The target is a copper-translocating P-type ATPase from Spongiibacteraceae, and the sequence used here may be a single domain of it.

Target sequence: MSASKRNTPSSVHNKTTLQLTILGMNCGACVGRITRALNELDGIDGVEINLAAKTADIIVNDADIDSDTIIAAIAEAGYQASPIALANHE

Starting antibody Fv, heavy and light variable domains: VH: QVQLQQWGAGLLKPSETLSLTCAVYGGSLDNAFWSWIRQPPGKGLEWIGEIDQSGFTKYNPSLKSRVTMSVDTSKNQFSLKVSSVTAADTAVYFCARLDPTESALDVWGKGTTVTVSS VL: QSVLTQPPSASGTPGQRVSISCSGSSSNIGSANVWWYQQLPGTAPKLLIFRNKKRPSGVPDRFSGSKSGTSASLAISGLRSEDEADYYCAARDSSLKALVFGTGTKVTVL

A model of the two together, with the target as the first chain:
């Protein structure tokens, strides 16, 4: 585990949060499809989806999963995601 | 606790359509994917496809041209059809629940043996 | 034909440790979580391990899973006669766009 490698405030917590806007997420069943797709990936600790806001908060542990992998998984599920304000760069 | 009961015709001739139904007890169709998996005699498991309560499907591409799944929310059931069967479709067919949070097939039916003669 | 390859058999005596490998690729195990299913003779499969190493309630801790690179492993410690079964790994494959099961391993308790 390389918890302190990136030297940001989020790395002090051993977890980071990726915040995304998700296009095409128009129904409650979409929540389950995206949640399933993300939980198939190694390195995800939690998924919280806000259908009304069209957003997702994804808790990534210190494993080396990057945001491009997460975005690609959402694309494979049929949705389009993009980062919000690049918050996990700080 | 969720339980699955499945049924359908077990003996078919080549070119017929396989039709199986799975009923869900102790839970609803919501917040899950409802799956079919088959196992030819003496062989391993093959995923056929899945459906959610809205009717959204994903099929194994190797079977997609012959497979149709459906859901009947009023009866709390989901179904599988496989058209144009051959001897290669002889297998035990299982229905199962996929829980999206664990992405795991955590509840299984007991299986239905389907034999295609010829 | 499965892209997840397992040895066809494994065996041990009661109390021993048995390991089952599952060999895949970057399109499956290399990027996705691995599941393990136990199938006792004449029964439906049962979830044994989810998301690489987690055990559902009721599965004893003598079953453990791990993965490294494009391979996964299931270990059974303290082998018991009731562990005699077929074991299947499973993972999503992004190229095949399908859930894929491994070729299966028959565990025999001697």
């Amino acid at each position: 585990m390389s918890a302190s490698k990136r030297n940001t405030p989020s790395s002090v917590h051993n977890k980071t949060t990726l915040q995304l806007t998700i296009l095409g997420m128009n129904c409650g069943a979409c929540v389950g499809r995206i949640t399933r797709a993300l939980n198939e990936l190694d390195g995800i600790d939690g998924v919280e989806i806000n259908l009304a806001a069209k957003t997702a908060d994804i808790i990534v542990n210190d494993a080396d999963i990057d945001s491009d992998t997460i975005i690609a998984a959402i694309a494979e599920a049929g949705y389009q995601a993009s980062p919000i304000a690049l918050a996990n760069h700080e | 606790q969720v339980q699955l009961q499945q049924w359908g015709a077990g003996l078919l001739k080549p070119s017929e359509t396989l039709s199986l139904t799975c009923a869900v007890y102790g839970g609803s169709l919501d917040n899950a994917f409802w799956s079919w998996i088959r196992q030819p005699p003496g062989k391993g498991l093959e995923w056929i496809g899945e459906i959610d309560q809205s009717g959204f499907t994903k099929y194994n591409p190797s079977l997609k041209s012959r497979v149709t799944m459906s859901v009947d929310t009023s009866k709390n059931q989901f179904s599988l059809k496989v058209s144009s069967v051959t001897a290669a479709d002889t297998a035990v067919y299982f229905c199962a629940r996929l829980d999206p949070t664990e992405s795991a097939l955590d509840v299984w039916g007991k299986g239905t043996t389907v034999t295609v003669s010829s | 034909q499965s892209v997840l390859t397992q040895p066809p058999s494994a065996s041990g005596t009661p109390g021993q440790r048995v390991s089952i490998s599952c060999s895949g690729s970057s399109s499956n195990i290399g990027s996705a979580n691995v599941w393990w299913y136990q199938q006792l003779p004449g029964t439906a499969p049962k979830l044994l391990i989810f998301r690489n190493k987690k055990r559902p309630s009721g599965v004893p801790d003598r079953f453990s899973g791990s993965k490294s690179g494009t391979s996964a492993s299931l270990a059974i410690s303290g082998l018991r006669s009731e562990d005699e079964a077929d074991y299947y790994c499973a993972a999503r494959d992004s190229s095949l766009k399908a859930l894929v099961f491994g070729t299966g391993t028959k565990v025999t308790v001697l």

The site on the target covers a helical stretch bearing A29, G32, R33, T35, R36, N39 and E40, the loop residues L41, D42 and I44, and E76 and A77 on another helix. Numbering runs sequentially along each chain, and antibody residues are always marked heavy or light. All structures and binding changes described here are computed, with none measured in the lab. Each mutant is made from, and compared with, the best design so far, which is initially the starting antibody.

Does heavy T101G weaken predicted binding?

Prediction: No, binding looks unaffected. Heavy T101, in CDR-H3, hydrogen-bonds to target N39 through its backbone, and glycine does the same. A main-chain bond needs no particular side chain, which probably explains the tolerance. The mutation is not kept.

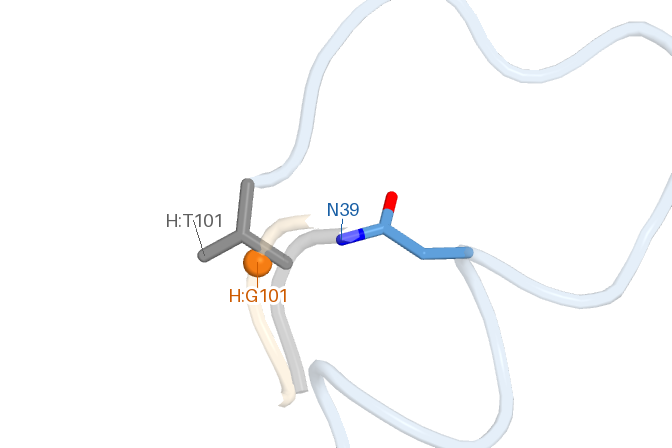
Heavy T101G beside target N39, with the old side chain in gray, the new residue in orange and the target in blue. The close-ups each come from a single predicted structure, whose polar contacts are dashed; the description keeps to bonds found in a majority of the models.

Would the heavy P100Q mutant be expected to bind less well than the best design so far?

Prediction: No, about as well. In CDR-H3, the proline rests against target R36, whereas glutamine lies against G32. One contact seems to substitute for the other, and the proline stays.

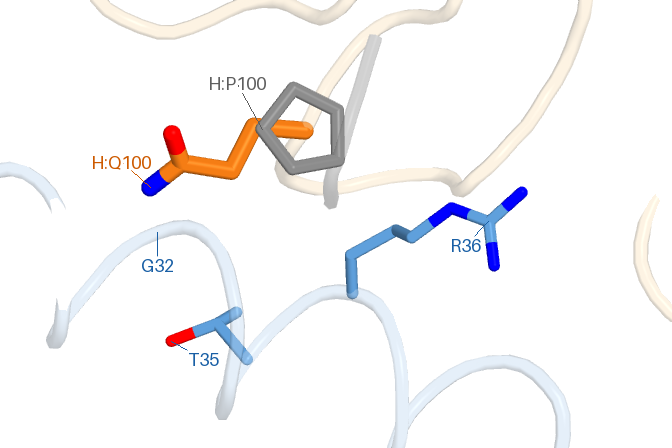
Heavy P100Q with target G32, T35 and R36.

Is heavy D52L expected to increase affinity for the target?

Prediction: No; a decrease is expected. Heavy D52, in CDR-H2, forms a salt bridge with target R33. Leucine still touches that arginine but cannot pair with its charge, and the hydrogen bond from heavy S54 to R33 also disappears. A new contact between heavy P100 and target G32 apparently cannot compensate, so the aspartate is retained.

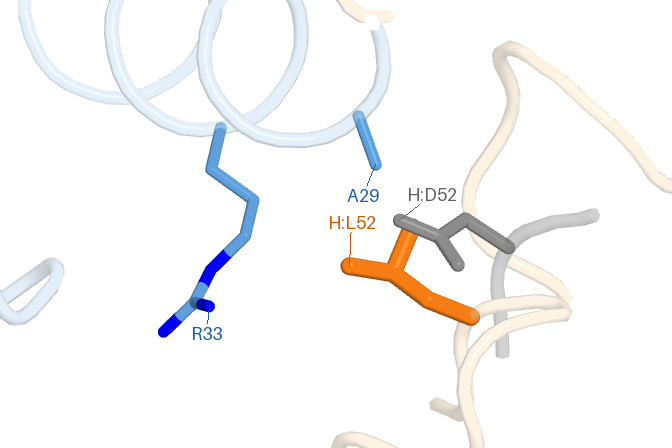
Heavy D52L with target A29 and R33.

Does heavy D52W weaken modelled binding?

Prediction: Yes, it does. Tryptophan cannot be placed reliably, so its contacts are unknown. Like leucine, it removes the negative charge facing target R33, a plausible common cause for both results. Heavy D52 again stays.

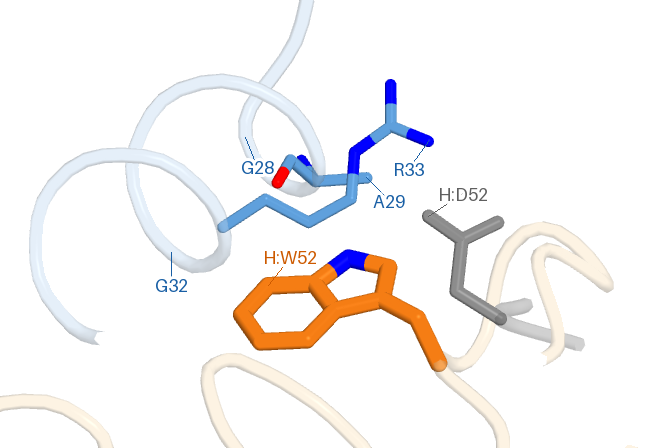
Heavy D52W with target G28, A29, G32 and R33.

Would the heavy E50R mutant be predicted to bind less well than the best design so far?

Prediction: Yes, less well. Heavy E50, in CDR-H2, makes a salt bridge with target R36. The position of the new arginine is uncertain, but reversing the charge presumably removes an attraction and may add repulsion. The mutant is set aside.

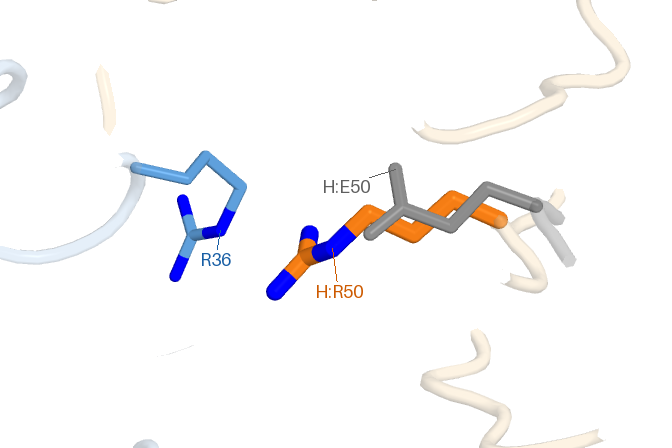
Heavy E50R with target R36.

Is light N52A expected to raise the antibody's affinity?

Prediction: No; no change is expected. Light N52, in CDR-L2, only grazes target D42, and alanine makes no lasting contact with the target. Elsewhere, heavy P100 gains a contact with target G32. There seems to be little to lose at this position in this design, and the mutation is not adopted.

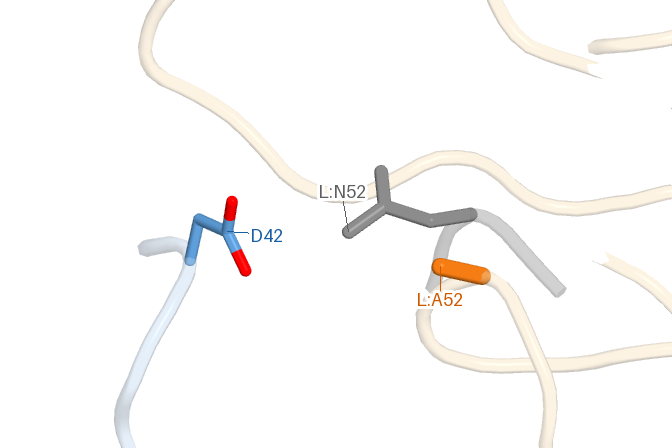
Light N52A with target D42.

Does light N33S weaken computed binding?

Prediction: No, binding appears unchanged. Light N33, in CDR-L1, hydrogen-bonds to the backbone of target N39 and L41, sits against E40 and D42, and shares a backbone-to-backbone hydrogen bond with E40. Serine keeps only that last bond. The contacts do not explain why losing the rest costs so little. The asparagine remains.

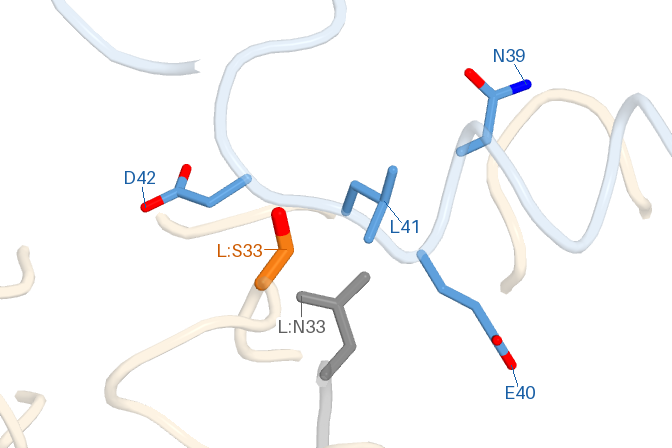
Light N33S with target N39, E40, L41 and D42.

Would the heavy P100V mutant be expected to bind less well than the best design so far?

Prediction: No, it would bind better. Where proline leans on target R36, valine packs against G32, T35 and R36, and its backbone hydrogen-bonds to N39. Light R51 also gains a hydrogen bond to target N39. Glutamine brings no gain at this position, so simply removing proline is unlikely to be the reason; a compact, branched side chain may fit the helix surface better. Heavy P100V is carried forward.

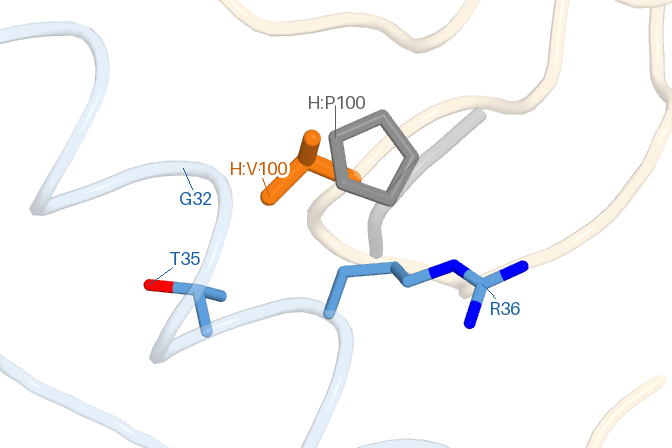
Heavy P100V with target G32, T35 and R36.

Is light R51G expected to increase affinity?

Prediction: No; affinity is expected to stay about the same. Light R51, in CDR-L2, lies against target N39 and hydrogen-bonds both to it and to the backbone of I44. Glycine has no persistent contact, while heavy S103 gains one with target E40. Whether that offsets the losses is unclear. The arginine is left in place.

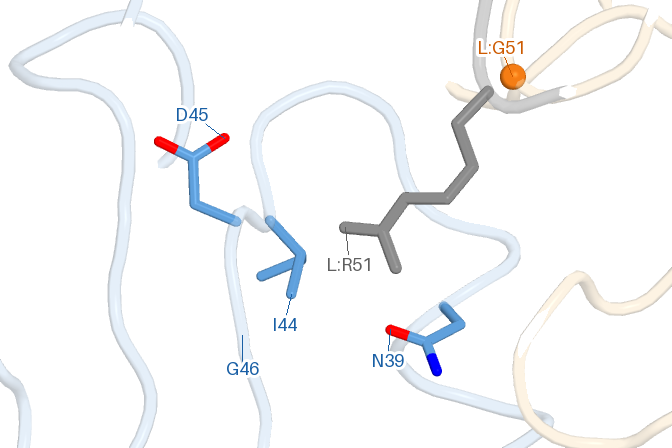
Light R51G with target N39, I44, D45 and G46.

Does heavy E50S weaken predicted binding?

Prediction: Yes, it does. The salt bridge to target R36 is gone, and the short, neutral serine finds no stable contact in its place. Since both serine and arginine fare worse than glutamate, losing the acidic partner for R36 seems enough to do harm, even without a charge reversal. Heavy E50 stays.

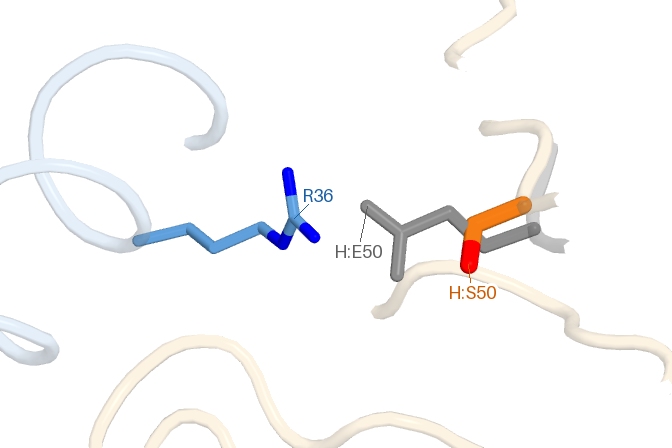
Heavy E50S with target R36.

Would the light A32K mutant be predicted to bind less well than the best design so far?

Prediction: No, it would bind better. In CDR-L1, alanine only brushes target E40 and D42, while lysine packs against E40 and L41. Its longer reach may account for the gain, which comes despite the loss of a salt bridge between light K97 and target E76. Light A32K is kept alongside heavy P100V.

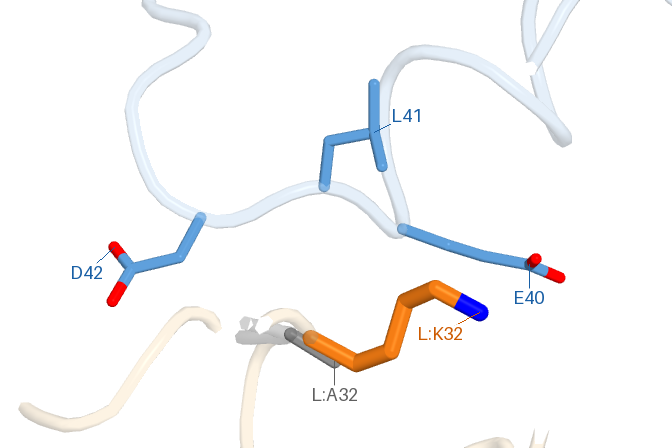
Light A32K with target E40, L41 and D42.

Is light R92W expected to improve affinity for the target?

Prediction: No; a decrease is expected. In the best design so far, light R92 of CDR-L3 lies against target E40 and forms a salt bridge with it, though it also sits near the positive R36. Tryptophan preserves the packing and removes the like-charge pairing, and heavy F33 gains a contact with target G32. Losing the salt bridge appears to outweigh these benefits, and the mutant is dropped.

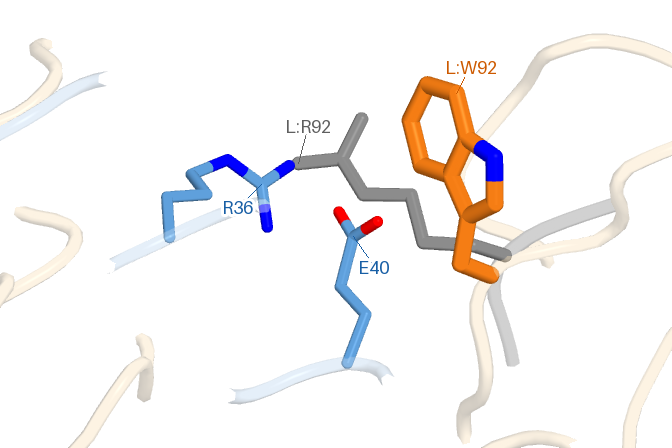
Light R92W with target R36 and E40.

Does light K32Y weaken modelled binding?

Prediction: No, binding looks unaffected. Tyrosine covers target E40 and L41 as lysine does. Heavy K58 and light R92 no longer sit close to the like-charged target R36, with no evident net benefit. The tie suggests that reaching this surface matters more than carrying a positive charge. Light K32 is retained.

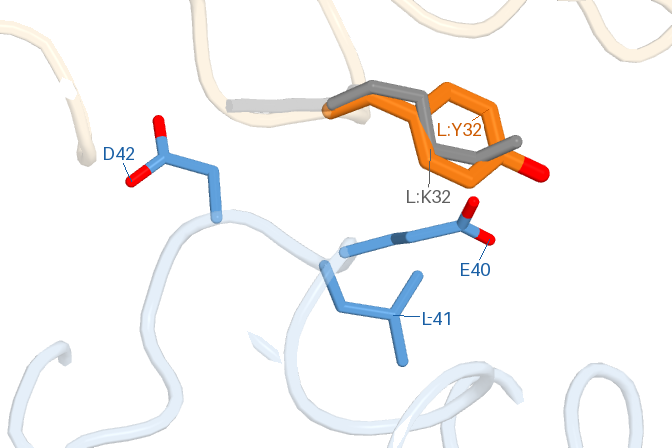
Light K32Y with target E40, L41 and D42.

Would the heavy S103P mutant be expected to bind less well than the best design so far?

Prediction: No, it would bind better. The CDR-H3 serine hydrogen-bonds to the backbone of target R36, and proline exchanges that bond for packing against R36, N39 and E40. Target E76 also gains a salt bridge from light K32 and a hydrogen bond to its backbone from heavy K58, while light R51 stops packing against target N39. Broader packing, the new polar contacts and a stiffer loop could each contribute. Heavy S103P is carried forward.

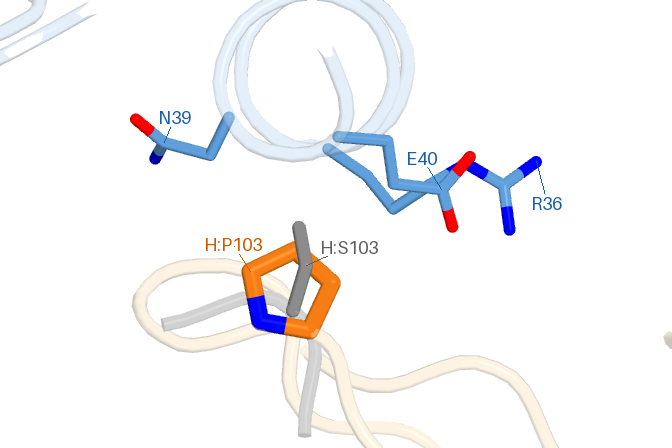
Heavy S103P with target R36, N39 and E40.

Is heavy T101L expected to increase affinity?

Prediction: No; no change is expected. Leucine keeps the backbone hydrogen bond that threonine makes to target N39, although light R51 loses its own bond to that residue. As with glycine, the position appears to work mainly through its main chain. The threonine stays.

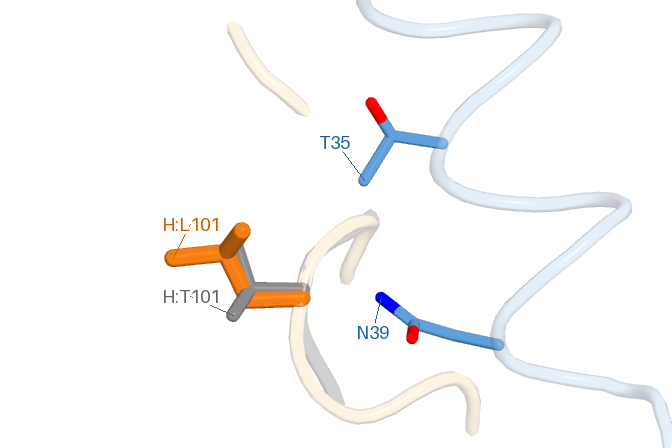
Heavy T101L with target T35 and N39.

The best design overall is heavy P100V + heavy S103P + light A32K. It is predicted to bind far better than the starting antibody, and its interface is modelled with confidence.

Final sequences: VH: QVQLQQWGAGLLKPSETLSLTCAVYGGSLDNAFWSWIRQPPGKGLEWIGEIDQSGFTKYNPSLKSRVTMSVDTSKNQFSLKVSSVTAADTAVYFCARLDVTEPALDVWGKGTTVTVSS VL: QSVLTQPPSASGTPGQRVSISCSGSSSNIGSKNVWWYQQLPGTAPKLLIFRNKKRPSGVPDRFSGSKSGTSASLAISGLRSEDEADYYCAARDSSLKALVFGTGTKVTVL

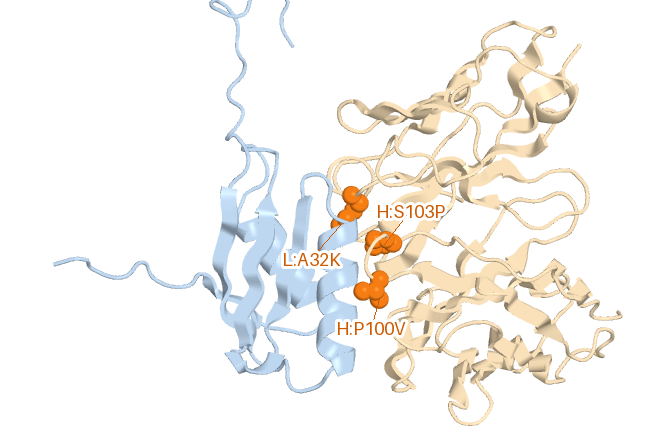
The whole final complex, with the target in pale blue, the antibody in pale orange and the side chains that differ from the start as orange spheres.

The predictions favor a binder that pairs with the charges along the target helix: an acidic residue at heavy 52 for target R33, another at heavy 50 for target R36, and arginine at light 92 for target E40. Aromatic packing surrounds these pairs, with heavy F33 and heavy F56 at the arginines and light W35 at the glutamate, though no mutant tests those residues.

They also favor compact nonpolar side chains where CDR-H3 meets the helix, namely valine at heavy 100 and proline at heavy 103, and a side chain at light 32 large enough to reach target L41, such as lysine or tyrosine. Heavy 101 and light 33, 51 and 52 each tolerate the substitutions tried, so a residue with many contacts is not necessarily an essential one. What the predictions advise against is giving up the salt bridges to target R33, R36 or E40, even for a hydrophobic side chain that still touches the same residue.